Engineer: An arginine on one of the target's strands stands out at this site, among histidines and aromatic side chains. The target is RNA 2',3'-cyclic phosphodiesterase from unclassified Candidatus Omnitrophota.

Its sequence is: MRAFIAIELPKEIKNSLSCLQEELKKQNADVKWVDPSNIHLTLKFLGEIEDKKLDKLVDIMQEVAKNNPPFTIGICSLGAFPKIEFPRIIWVGIDRGDKETKKLAKDLEERLFRLDIPKEERNFSSHITIARVKSNLNRIKLTEALKKLEDTWSRKTLEFLVAKITLFKSTLTPKGALYEALKETTLKAI

The 65-residue starting minibinder is: MTKKEKLEIAQEEAFNTGSLELEAIMSNFQIENGDDSDESYLKLLEKVKKVNPDLAEEFYKYMFE

Predicted structure:
Amino acid sequence: MRAFIAIELPKEIKNSLSCLQEELKKQNADVKWVDPSNIHLTLKFLGEIEDKKLDKLVDIMQEVAKNNPPFTIGICSLGAFPKIEFPRIIWVGIDRGDKETKKLAKDLEERLFRLDIPKEERNFSSHITIARVKSNLNRIKLTEALKKLEDTWSRKTLEFLVAKITLFKSTLTPKGALYEALKETTLKAI
Amino acid sequence: MTKKEKLEIAQEEAFNTGSLELEAIMSNFQIENGDDSDESYLKLLEKVKKVNPDLAEEFYKYMFE
């Protein structure tokens, strides 16, 4: 099965991100917008895994949850990769909870390596992808809107408690990815 | 499904990696898409392989097998 481990976003956060997407849609750029119901913060991509490894995956998630207490994420930035003038991926970033998110992702990665799940060679980046650019149509208008909204978006206080991590099964369909929560593991206070 | 349709579906997996570089590789290919040739898709998969070798193998199997 295809799988990844992520932090789920509360409905009110997804709604705020959907409103941001609707503002950007007004520019009529050629963009694939992430379905708000699918927006998440990826901690570890697992790829194709054997179903028989599921119990060991859950055990590792429980180990990580014991070592990483609940924390608050603050969403504050709007950006584009590789850069705002030539956007390919549109994302929102975090500031509050960035250290805790990175620690959580690193703890997962180190323990999952014991199951022969490869480590990423790059440093973890705490971000939430909301769109992918498909062409240069109206690129300048999109860049102008991103710059304007970046200023407004950075003043928002969008915070939520991270109290669990979730193992998702991903099924690729002609209409998009279908995500099924296989296991939710609660982060425990020490 | 065509290889192009399969690739559009496989882009959802790049989203799940949490890698901005990998997501951008897939986006750039779609923007620069000049033809629907096996050679073009194999060149894409070599770029993916430099970032995530296991995902490149999975995409190869999905698109060509």

How do they meet?

Analyst: That arginine is target R132, which forms a salt bridge with binder E12. Binder helices 1 and 2 make most of the interface, with help from helix 4. Every structure and binding outcome here comes from computation rather than experiment.

Engineer: Each variant builds on the current lead, initially the starting design. What does E13Q do in helix 1?

Analyst: Predicted binding is unchanged. Glutamine still lies against target R2 and F45, but lacks the charge for glutamate's salt bridge to R2. That bridge appears dispensable here, and the starting design stays.

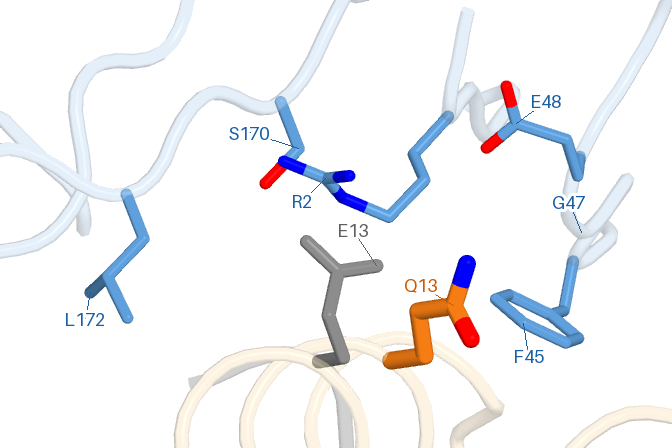
E13Q near target R2 and F45, with the old side chain gray, the new one orange and target residues blue. Throughout, dashed lines are the polar contacts of just the one model drawn; some don't hold up in repeat predictions, and the text doesn't count them.

Engineer: And F15L, on the same helix?

Analyst: Predicted affinity rises sharply, making this the current lead. Phenylalanine touches target V34, H40 and T129, whereas leucine rests against R132. Binder N16 and E23 gain hydrogen bonds to target H40 and H127, respectively, so the smaller hydrophobic side chain may let nearby polar groups settle in.

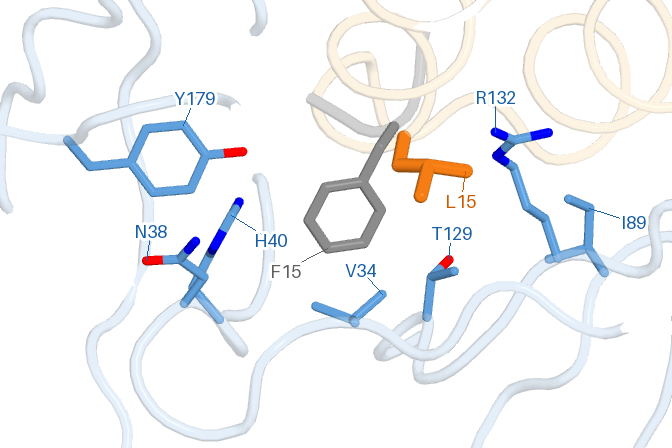
F15L with target V34, H40, T129 and R132.

Engineer: What about E12D together with D54T in helix 4?

Analyst: This variant is a better predicted binder, and both mutations carry forward. Binder E12 by now only grazes target R132 and A177, while the shorter aspartate forms salt bridges with K32 and R132 and touches L172. Either residue at binder position 54 just brushes target P118. The bridges are suggestive, but neither mutation is tested alone.

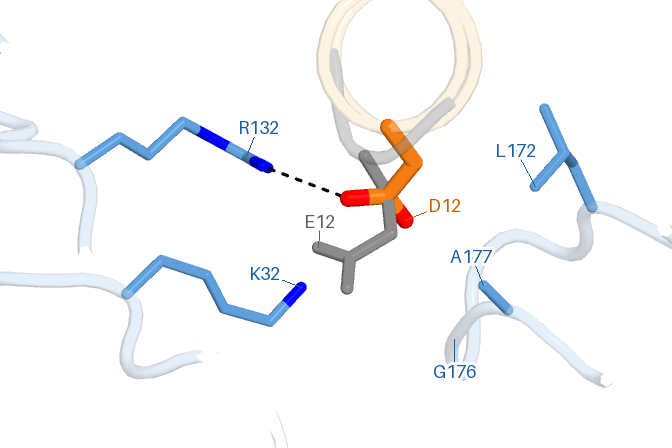
E12D with target K32, R132 and L172.

Engineer: How does L15S fare?

Analyst: It is predicted to weaken binding, so leucine stays. In the current lead, leucine sits against target T129; small, polar serine hardly reaches T42 or R132. Binder E8 and Q11 also lose polar contacts with target R132, suggesting that leucine supports its neighbors.

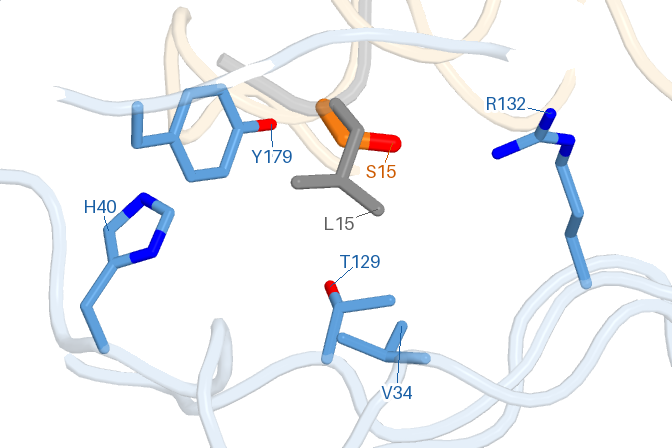
L15S with target T129 and R132.

Engineer: What happens with D12M?

Analyst: It is predicted to be neutral and is not adopted. Methionine trades the salt bridges to target K32 and R132 for packing along L172, G176 and A177. Nonpolar contact may compensate for the lost charge pairing.

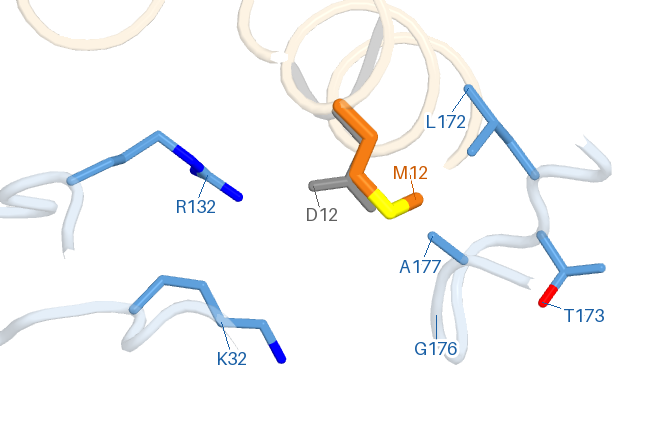
D12M with target K32, R132, L172 and A177.

Engineer: And E23V, in helix 2?

Analyst: Predicted affinity holds about level, and glutamate stays. Valine cannot make glutamate's hydrogen bonds to target H127 and T129, but it keeps contact with I89 and adds R132. Those bonds seem replaceable in this setting.

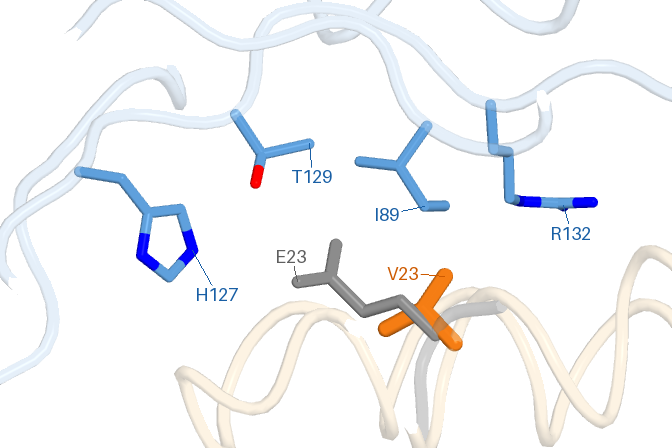
E23V with target I89, H127, T129 and R132.

Engineer: Further along helix 2, what does N28S do?

Analyst: Predicted binding is improved, and this becomes the current lead. Serine keeps asparagine's hydrogen bond to target R88 without pressing against it. Elsewhere, binder L15 regains target R132, binder N16 bonds to target H40 in place of S170, and binder E58 bonds to the target E48 backbone. A shorter polar side chain may ease the overall fit.

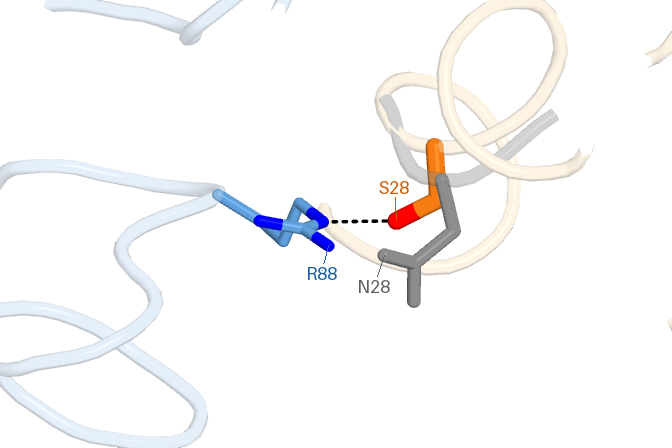
N28S beside target R88.

Engineer: What about E23I?

Analyst: It makes a far poorer predicted binder and is dropped. Isoleucine keeps contact with target I89 but loses the hydrogen bonds to H127 and T129, while binder N16 loses its bond to target H40. Valine is tolerated in the earlier lead without glutamate's bonds, so their loss is an incomplete explanation. Extra branched bulk or the changed background may matter.

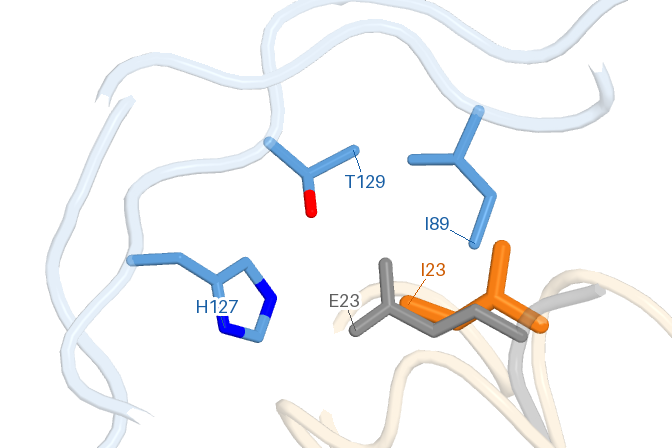
E23I with target I89, H127 and T129.

Engineer: How does L15G compare?

Analyst: Predicted affinity falls steeply, so leucine remains. Glycine has no side chain to lay against target R132, and binder Q11 loses its hold on that arginine too. Glycine's flexibility may also destabilize helix 1.

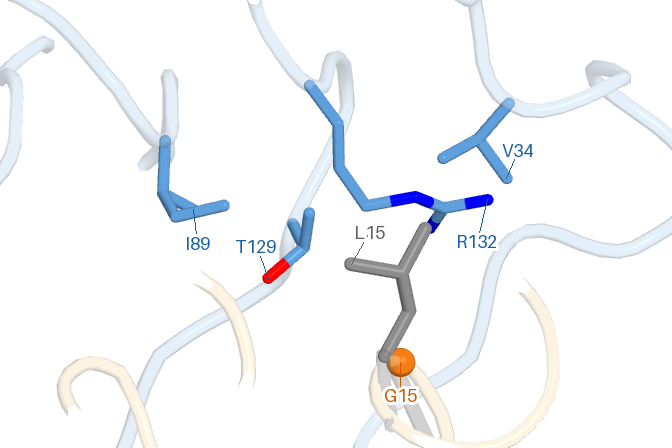
L15G with target V34, T129 and R132.

Engineer: And Q11Y, a turn earlier?

Analyst: The mutation is predicted to be deleterious and is set aside. Tyrosine touches target R132 without glutamine's hydrogen bond. Binder D12 also loses both salt bridges, and binder L15 its contact with that arginine, perhaps because the ring crowds the area.

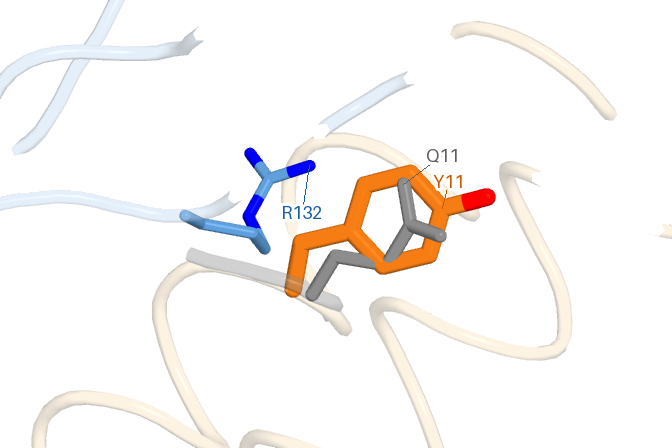
Q11Y beside target R132.

Engineer: What does N16E do in helix 1?

Analyst: Predicted binding is greatly reduced, and asparagine stays. Asparagine nestles against target F4 and F45 and hydrogen bonds to H40 and Y179. Glutamate keeps the Y179 bond but shifts its packing to V34 and Y179, bonding to H40 through its backbone instead. Its length, charge or both may suit this aromatic pocket poorly.

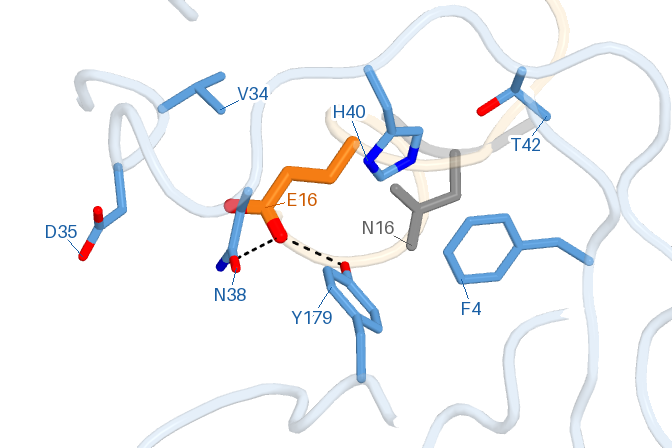
N16E with target F4, V34, H40 and Y179.

Engineer: How about Q11N?

Analyst: This is an equally good predicted binder, near enough, so glutamine remains. Asparagine touches target R132 but loses the hydrogen bond, while binder E8 gains polar contacts with target R132 and K134. Tyrosine loses the same bond, which points to bulk as its likelier problem.

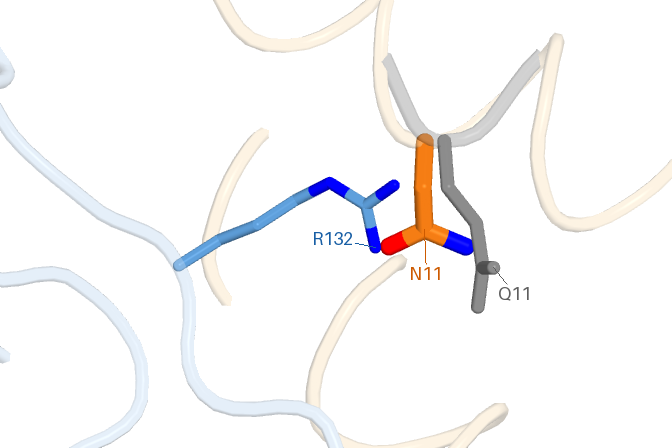
Q11N beside target R132.

Engineer: What comes of I31E in helix 2?

Analyst: Predicted affinity falls, and isoleucine is kept. It lies against target R88, K134 and S135, whereas glutamate moves to S135 and N136, hydrogen bonding with the latter. The new bonds apparently do not repay the lost packing against the long arginine and lysine residues.

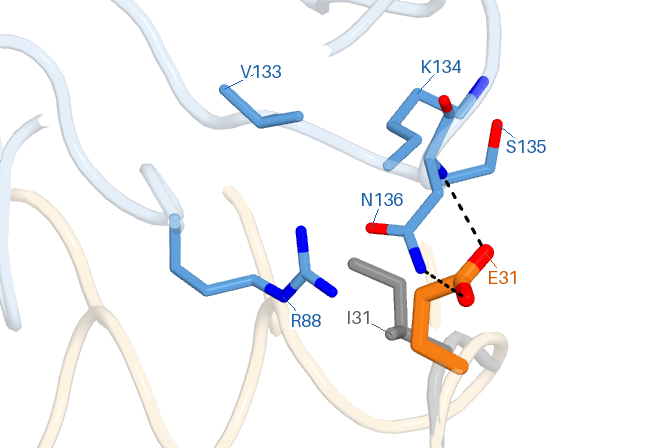
I31E with target R88, K134, S135 and N136.

Engineer: And A24G in helix 2, combined with E58F in helix 4?

Analyst: The pair is predicted to weaken binding, so neither is kept. Glycine largely gives up alanine's contact with target F81. Phenylalanine rests on target R2 and L172, forfeiting glutamate's salt bridge to R2 and hydrogen bond to the E48 backbone. Either mutation could be responsible.

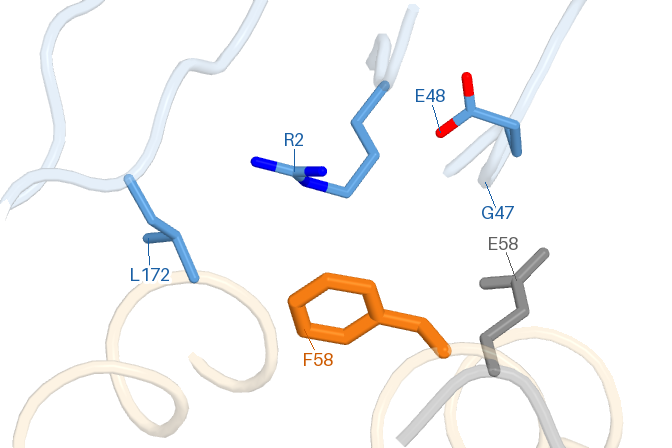
E58F with target R2, E48 and L172.

Engineer: What about E58N alone?

Analyst: Predicted binding is reduced, and glutamate stays. Asparagine touches target R2 and G47 but makes neither the salt bridge nor the backbone bond. This single change suggests that glutamate's charge and reach are useful here.

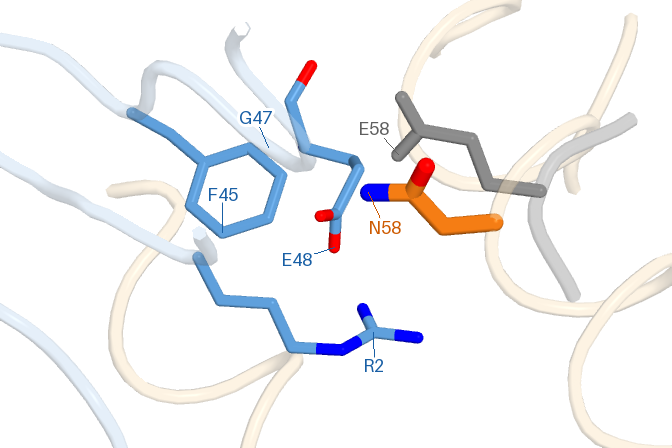
E58N with target R2, G47 and E48.

Engineer: How do L15Q and N16D fare together?

Analyst: They are predicted to be strongly deleterious, and neither carries forward. Glutamine only skims target R132, where leucine packs. Aspartate keeps asparagine's contacts with target F4, F45 and Y179, but bonds to S170 instead of H40. Lost hydrophobic contact and charge in the pocket are both plausible causes, and this variant cannot separate them.

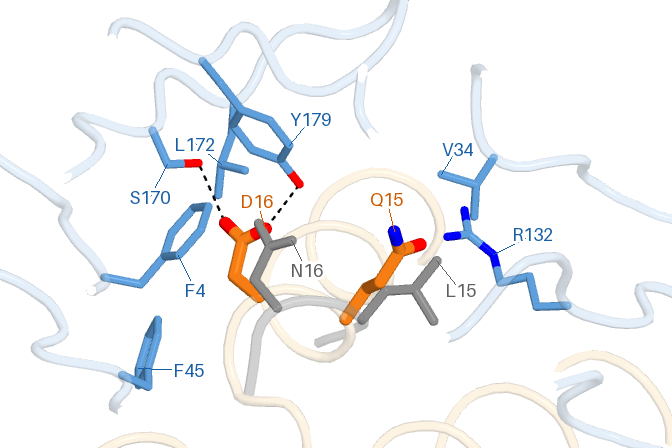
L15Q and N16D with target F4, F45, R132, S170 and Y179.

Engineer: Which design is best overall?

Analyst: The one carrying F15L, E12D, D54T and N28S. It is a far better predicted binder than the start, with a confidently modelled interface.

Its sequence is: MTKKEKLEIAQDEALNTGSLELEAIMSSFQIENGDDSDESYLKLLEKVKKVNPTLAEEFYKYMFE

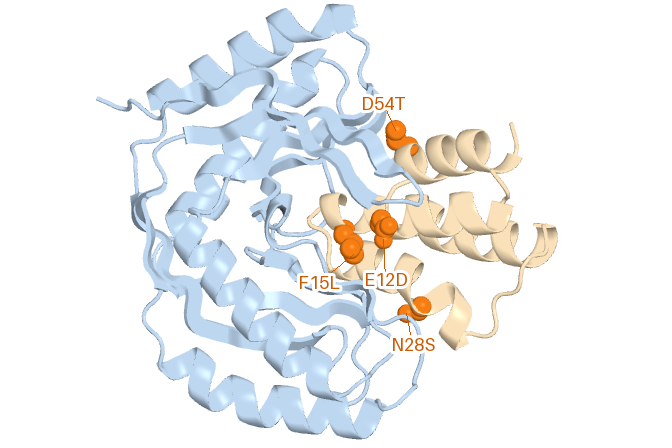
The final complex, with the target pale blue, the binder pale orange and side chains that differ from the start as orange spheres.

Engineer: So what does this target want from a binder?

Analyst: On helix 1, the predictions favor a medium-sized hydrophobic residue, leucine, at position 15 beside target R132, and a short neutral amide, asparagine, at 16 among target F4, H40, F45 and Y179. Binder position 11 accepts either amide, while 12 accepts aspartate's salt bridges or methionine's packing.

On helix 2, they favor small, polar serine at 28 beside target R88, hydrophobic isoleucine at binder position 31, and glutamate at 23, where valine is tolerated in an earlier lead. Binder L20 sits among target F81, I89, W91 and H127, though no variant tests it. On helix 4, they favor glutamate at 58, paired with target R2.

For predicted affinity, the binder residues to avoid are phenylalanine, serine or glycine at 15, glutamate at 16 or 31, tyrosine at 11, isoleucine at 23 and asparagine at 58. The same goes for the pairs A24G with E58F and L15Q with N16D.